# Side-chain replacements in a minibinder against an XRE family regulator

The target was a putative XRE family transcriptional regulator from Ancylobacter.

Target sequence: MPIPGFLCQAARTLLNVSQAWLWHQAAVSKKTINDFENGFLEPSDEIIGRIRRALEAGGAQFVFGEDVLGVVVYRSNEEESLSSRSAKRRTR

Starting binder: SRKPIEYVFIARRTDDGWDASIRVRVDDDGELIVEIRKEFPNLTEEELRELLREIRELLEELEEEE

Modelled complex:
């Protein structure tokens, strides 16, 4: 599902990453990302797909309903993994 | 050691624009510790984009009130 530009902006904000980060992760120029987020440009489905996949790899989960759009981000999944390694594996 | 934090942004299309909702939720071992929710009704698309540009600061304020 292609995401709209404002949802890209929302995902990036909740992840706390920059347009430059997304440029590097998706291989899509900052100008294209900025124009997409601000509603000035609708890139091809391929470009939007690269953007979405980069955001998902960064931890975003997109939600779609009939008239609803959303994004969920979990932080500290890293801590859960690290905590498991630290607490359970203190005997390393 | 940070507990799991769930950030949710939802936008619902309305006849006149958008209703937005932001939620921050912290659980510990399946028990709810904190849930903070803020709703922004009746936004134009421009207001929605402005909200998103400011949302990092808003989230920091909500977390500090915990």
């Amino acid at each position: 599902m292609p995401i709209p530009g404002f949802l890209c902006q929302a995902a990036r904000t909740l992840l706390n990453v920059s347009q430059a980060w997304l440029w590097h992760q998706a291989a899509v120029s900052k100008k294209t990302i900025n124009d997409f987020e601000n509603g000035f440009l609708e890139p091809s489905d391929e470009i939007i797909g690269r953007i979405r996949r980069a955001l998902e790899a960064g931890g975003a989960q997109f939600v779609f309903g009939e008239d609803v759009l959303g994004v969920v981000v979990y932080r500290s999944n890293e801590e859960e993994s690290l905590s498991s390694r630290s607490a359970k594996r203190r005997t390393r | 050691s940070r507990k799991p934090i769930e950030y949710v942004f939802i936008a619902r299309r309305t006849d006149d624009g958008w209703d937005a909702s932001i939620r921050v939720r912290v659980d510990d071992d399946g028990e709810l510790i904190v849930e903070i929710r803020k709703e922004f009704p009746n936004l134009t698309e421009e207001e929605l984009r402005e909200l998103l540009r400011e949302i990092r600061e808003l989230l920091e304020e909500l977390e500090e009130e915990e």

All structures and outcomes were computed, not measured, and may not reflect real binding.

## Arginine 2 to proline, proline 4 to valine, phenylalanine 9 to glycine, arginine 56 to glutamate

Phe9, on the binder's first strand, packed against target Leu7, Ala10 and Val71; the other three made glancing contacts. The model suggested far lower affinity, with no reliable pose. Glycine probably left a hydrophobic gap.

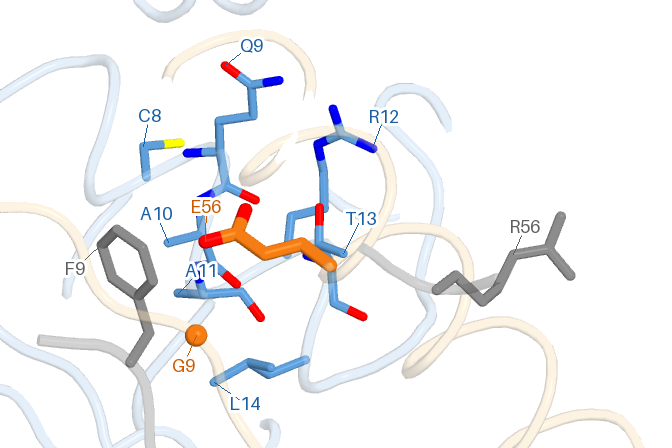
Glycine 9 and glutamate 56 near target Gln9 to Leu14, with old side chains gray, new ones orange and the target blue. Each close-up shows one of several predicted models, with close polar atoms joined by dashes; the text counts only contacts that most of the models share.

## Arginine 2 to lysine, arginine 12 to tyrosine, leucine 59 to histidine

Arg12 rested on target Val68, while Arg2 and Leu59 barely reached the target. These replacements left a weaker predicted binder. Lys2 met target Ser76, Tyr12 kept the Val68 contact, and His59 drifted from Leu14. No cause stood out.

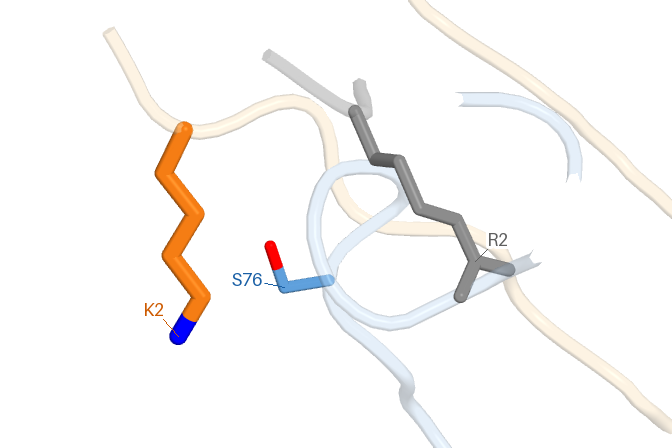
Arginine 2 to lysine, beside target Ser76.

## Glutamate 6 to arginine, valine 8 to isoleucine, arginine 12 to histidine, arginine 13 to isoleucine

These strand residues touched target Tyr74, Val72, Val68 and Asp67, respectively. Introduced together, the replacements were a large predicted setback. Without a dependable pose, the cause remained unclear.

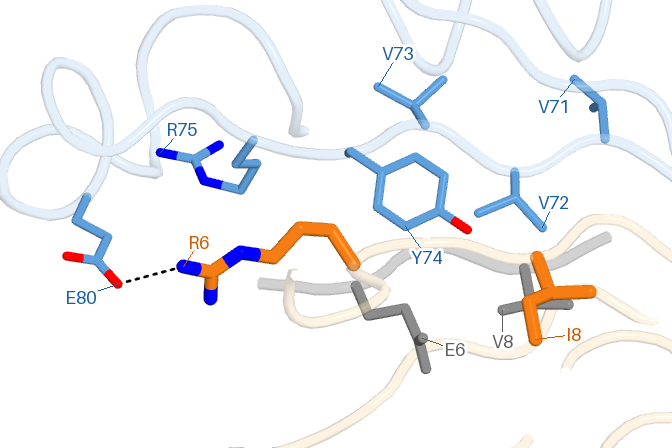
Arginine 6 and isoleucine 8 near target Val72 and Tyr74.

## Arginine 2 to lysine, tyrosine 7 to serine, arginine 13 to lysine, tryptophan 18 to valine

Tyr7 lay against target Leu14, Val73 and Arg75, Arg13 against Asp67, and the second strand's Trp18 against Phe6 and Leu69. Modelled affinity fell sharply. Backbone hydrogen bonds at 7 and 13 survived, but Ser7 packed only against target Leu14, and Val18 lost contact. Removing two aromatic rings likely cost too much packing.

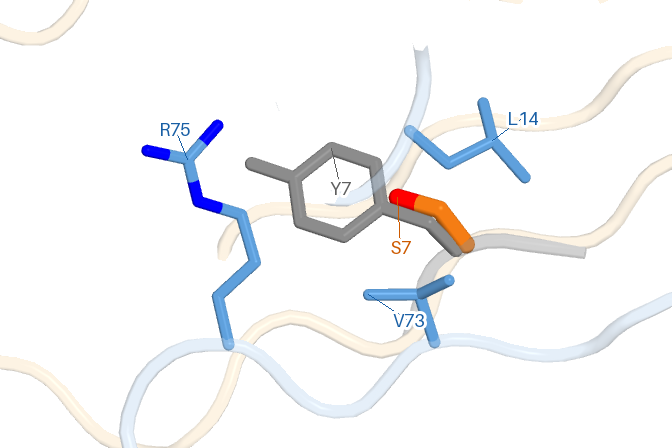
Tyrosine 7 to serine, by target Leu14, Val73 and Arg75.

## Glutamate 6 to tyrosine, arginine 49 to methionine, leucine 59 to phenylalanine

Glu6 hydrogen-bonded to target Tyr74. On the binder's helix, Arg49 bonded to target Gln9 and the Glu37 backbone, and Leu59 grazed Leu14. The candidate was predicted to bind more weakly. Phe59 packed against target Leu14, but the bonds at 6 and 49 disappeared. Methionine lacks arginine's hydrogen-bond donors, which may have mattered.

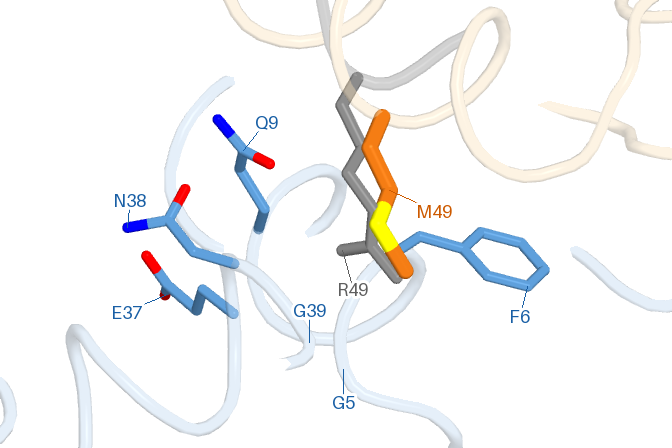
Arginine 49 to methionine, near target Gln9, Glu37 and Asn38.

## Isoleucine 5 to glutamate, phenylalanine 9 to valine, tryptophan 18 to tyrosine

Ile5 paired its backbone with target Arg75, while Phe9 and Trp18 covered hydrophobic surface. The replacements were a major setback for predicted binding, and no convincing pose emerged. The smaller side chains at 9 and 18 may have left that surface underfilled.

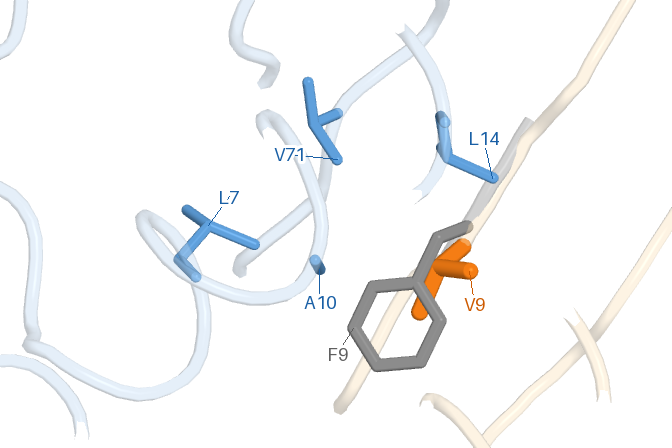
Phenylalanine 9 to valine, facing target Leu7, Ala10 and Val71.

## Arginine 2 to serine, glutamate 6 to glutamine, valine 8 to methionine

Arg2 skimmed target Ser76, Glu6 bonded to Tyr74, and Val8 touched Val72. The model left affinity about where it was, so the starting binder remained the current lead. Gln6 kept the hydrogen bond and Met8 the packing, suggesting that position 6 needed no charge.

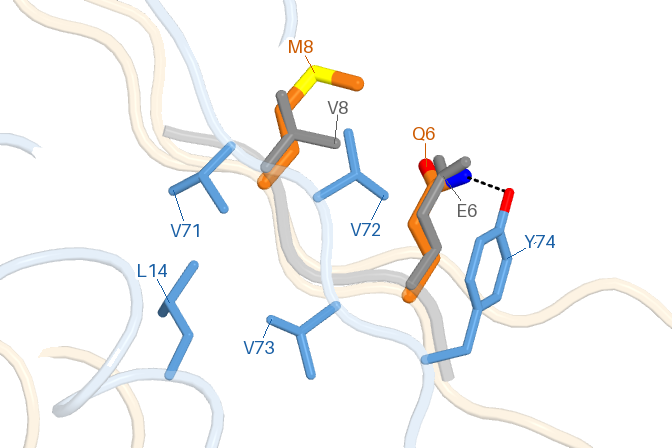
Glutamine 6 and methionine 8 by target Val72 and Tyr74.

## Lysine 3 to isoleucine, proline 4 to arginine, isoleucine 5 to threonine, glutamate 6 to leucine

Lys3 and Pro4 brushed target Arg75 and Ser76, Ile5 paired with Arg75, and Glu6 bonded to Tyr74. The replacements left a stronger predicted binder, which became the current lead. Ile3 gained a backbone hydrogen bond with target Asn77, Thr5 kept its pairing, and Leu6 packed against Tyr74. Removing proline and adding β-branched isoleucine plausibly extended the strand pairing.

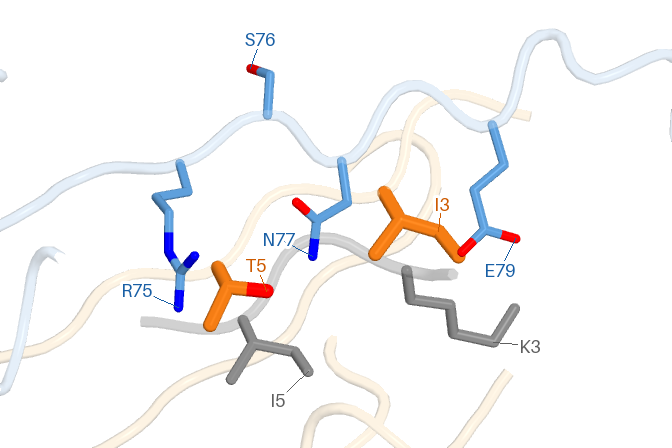
Isoleucine 3 and threonine 5 along target Arg75 to Asn77.

## Isoleucine 3 to valine, alanine 11 to serine, arginine 53 to tyrosine

Ile3 and Ala11 paired with target Asn77 and Leu69, while Arg53 grazed Gln9 and Asn38. Introduced into the current lead, these replacements were a severe predicted setback, with no trustworthy pose. Serine's hydroxyl may have suited its hydrophobic surroundings poorly.

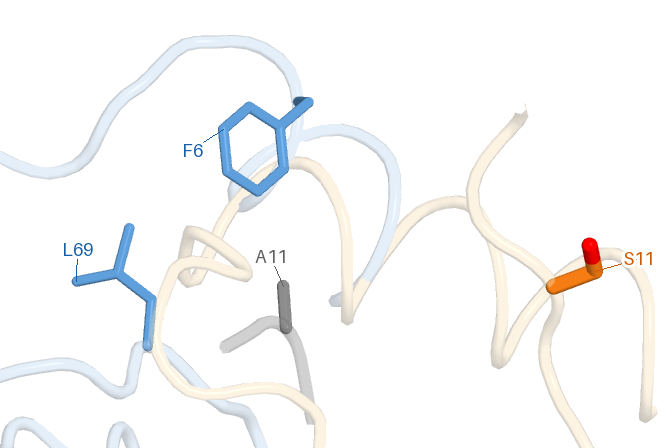
Alanine 11 to serine, near target Phe6 and Leu69.

## Arginine 4 to valine, threonine 5 to phenylalanine, leucine 52 to tyrosine, isoleucine 55 to glutamate

Arg4 and Thr5 ran alongside target Arg75; the helix residues Leu52 and Ile55 covered Gln9, Ala10 and Thr13. The model suggested much lower affinity. Tyr52 shifted toward target Thr13, Glu55 lost contact, and binder Glu45 left target Phe6. Added bulk and charge probably unsettled the helix packing.

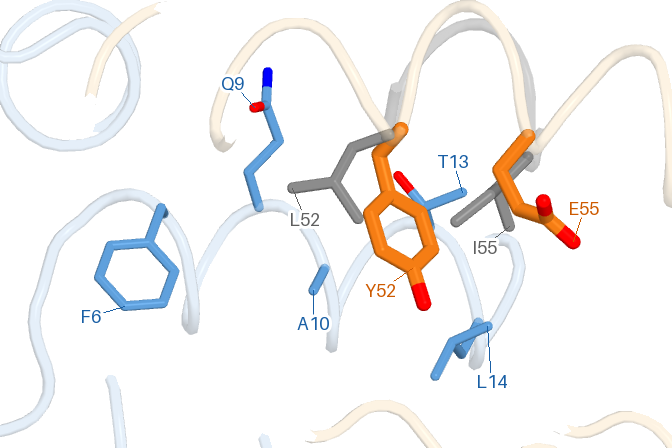
Tyrosine 52 and glutamate 55 opposite target Ala10 and Thr13.

## Alanine 11 to phenylalanine, leucine 48 to alanine, arginine 49 to valine, isoleucine 55 to arginine

Ala11 paired with target Leu69, and the three helix residues touched Phe6, Asn38 and Thr13, respectively. The candidate was a far weaker predicted binder, without a credible pose. Crowding at 11 and lost helix contacts were both plausible causes.

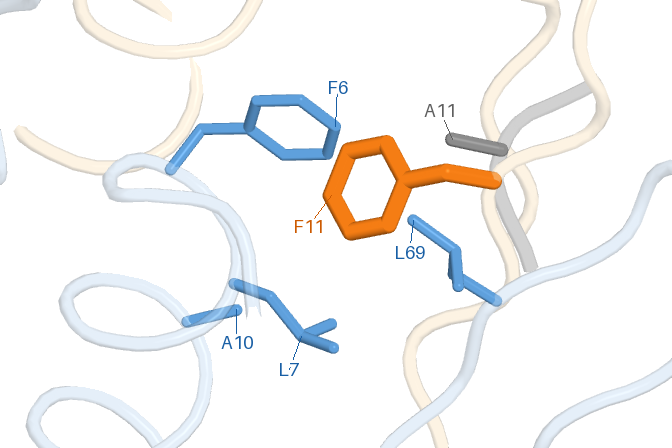
Alanine 11 to phenylalanine, near target Phe6 and Leu69.

## Arginine 4 to threonine, valine 8 to methionine, phenylalanine 9 to threonine, glutamate 66 to glutamine

Val8 and Phe9 packed against target Val72 and Val71; Arg4 and Glu66 made little or no contact. The replacements were a large setback for modelled binding, leaving the pose uncertain. Met8 had been tolerated earlier, so suspicion fell on small, polar Thr9.

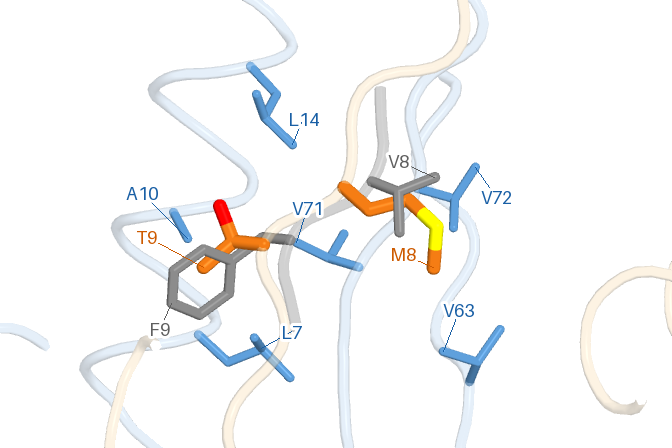
Methionine 8 and threonine 9 near target Val71 and Val72.

## Phenylalanine 9 to tyrosine, glutamate 45 to aspartate, glutamate 63 to leucine

Phe9 sat against target Leu7, Ala10 and Val71, Glu45 touched Phe6, and Glu63 formed a salt bridge with Arg75. Predicted affinity dropped steeply, and no firm pose formed. Tyrosine's hydroxyl may not have fitted the nonpolar site.

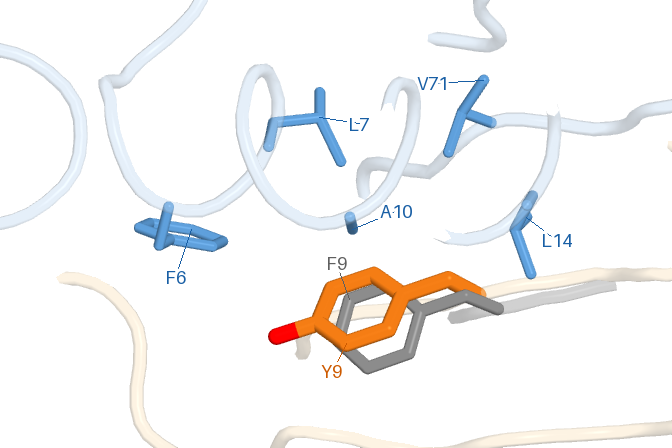
Phenylalanine 9 to tyrosine, facing target Leu7, Ala10 and Val71.

## Leucine 6 to phenylalanine, alanine 11 to glutamine, arginine 56 to alanine

Leu6 touched target Tyr74, Ala11 paired with Leu69, and Arg56 lay on Thr13. The replacements left a much weaker predicted binder with no reliable pose. Position 11 again seemed short of room, though it was never changed alone.

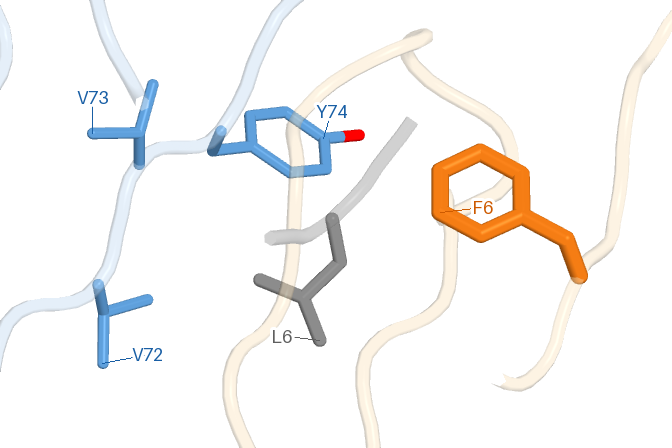
Leucine 6 to phenylalanine, beside target Val72 and Tyr74.

## Leucine 6 to alanine, arginine 13 to leucine, glutamate 63 to arginine

The old residues contacted target Tyr74, Asp67 and Arg75, respectively. Together, the replacements were roughly neutral for predicted binding and were not kept. Ala6 still touched target Tyr74, and Leu13 retained its backbone bond. Arg63 bonded to the target's Leu14 backbone, perhaps offsetting its like charge beside Arg75.

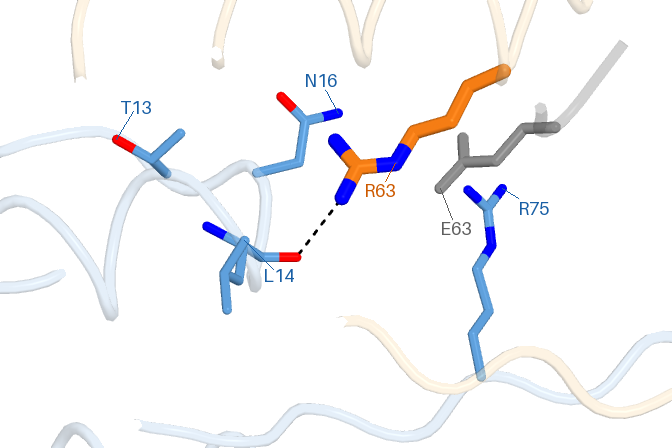
Glutamate 63 to arginine, near target Leu14, Asn16 and Arg75.

## Valine 26 to isoleucine, aspartate 27 to glutamate, glutamate 63 to leucine

Val26 and Asp27, on the second strand, made no lasting target contact, while Glu63 bridged to target Arg75. The model suggested higher affinity, and this candidate became the current lead. Ile26 grazed target Leu82, and Leu63 gave up the salt bridge. Binder Ser1 and Arg2 gained hydrogen bonds with target Glu79 and Ser76, so the benefit was probably indirect, through a better-seated N-terminus.

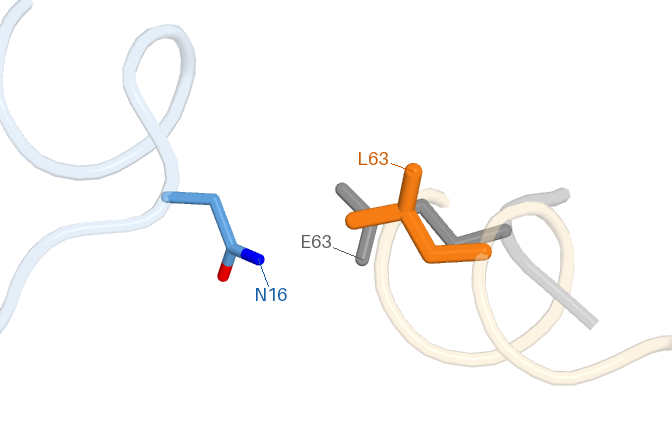
Glutamate 63 to leucine, beside target Asn16.

## Valine 8 to serine, isoleucine 10 to phenylalanine, glutamate 46 to arginine

Val8 touched target Val72, Ile10 skimmed Val68 to Gly70, and Glu46 made no steady contact. The candidate was predicted to bind far more weakly. Phe10 packed against target Val63, Val68, Gly70 and Val72, but the new bonds at binder Ser1 and Arg2 vanished. Local packing apparently did not compensate for a loosened N-terminus.

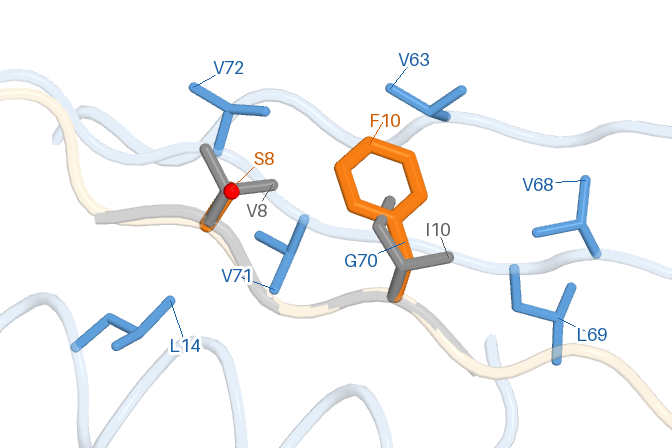
Serine 8 and phenylalanine 10 by target Val63, Val68 and Val72.

## Arginine 4 to asparagine, leucine 6 to arginine, arginine 12 to lysine, leucine 63 to serine

Arg4 and Leu6 contacted target Tyr74, Arg12 touched Val68, and Leu63 grazed Asn16. These replacements were a predicted setback. Asn4 bonded to target Tyr74 and Ser76, but Arg6 moved to Val72, and binder Ser1 and Asp28 lost target Ser81. Again, the N-terminal region seemed less secure.

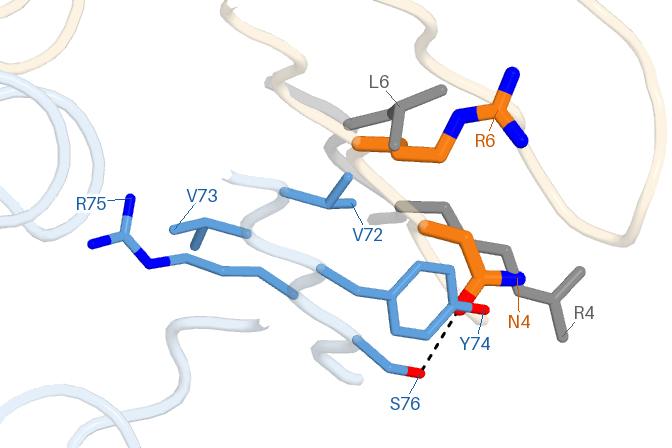
Asparagine 4 and arginine 6 along target Val72 to Ser76.

## Leucine 48 to phenylalanine, arginine 49 to tyrosine, glutamate 65 to leucine

Leu48 packed against target Phe6, Arg49 bonded to Gln9 and Glu37, and Glu65 barely reached Arg89. Modelled affinity fell greatly. Both new rings met target Phe6, but position 49's hydrogen bonds disappeared, along with some N-terminal contacts. Aromatic packing apparently could not replace arginine's polar anchoring.

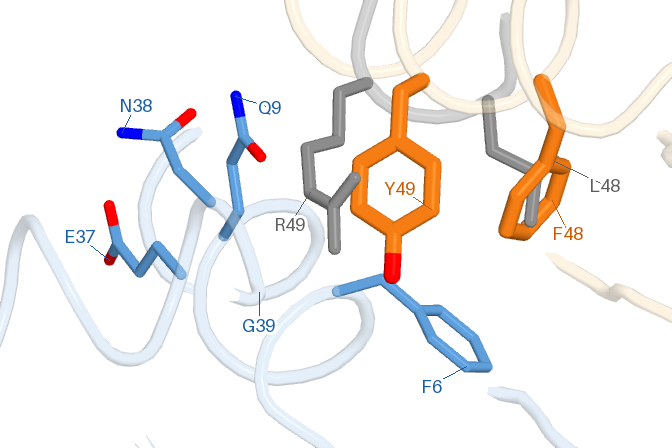
Phenylalanine 48 and tyrosine 49 near target Phe6, Gln9 and Glu37.

## The final binder and the target's preferences

The best design combined Ile3, Arg4, Thr5 and Leu6 with Ile26, Glu27 and Leu63. It was predicted to bind far better than the starting binder.

Final binder: SRIRTLYVFIARRTDDGWDASIRVRIEDDGELIVEIRKEFPNLTEEELRELLREIRELLEELLEEE

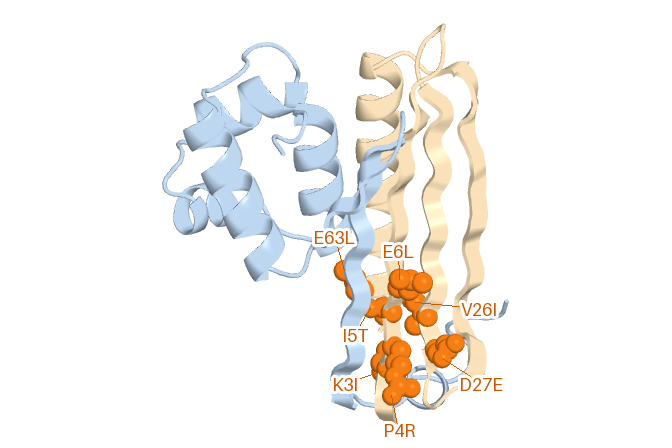
The final complex, with the target pale blue, the binder pale orange and the changed side chains as orange spheres.

The predictions favored a long binder strand pairing its backbone with target Asp67 to Glu79, with strand-forming residues near the N-terminus. They favored phenylalanine at binder position 9, alanine at 11, and large aromatics at 7 and 18 to cover target Phe6, Leu7, Ala10, Leu14 and Leu69. On the binder's helix, they favored aliphatic residues at 48, 52 and 55, with arginine at 49 reaching the target's Glu37 backbone.

Binder positions 6, 13 and 63 tolerated some variety, and the salt bridge to target Arg75 appeared dispensable. The predictions disfavored replacing binder Phe9, Ala11 or Arg49, shrinking Trp18, putting charge at 55, or loosening the N-terminus. Because replacements always came in groups, each of these preferences remained an inference.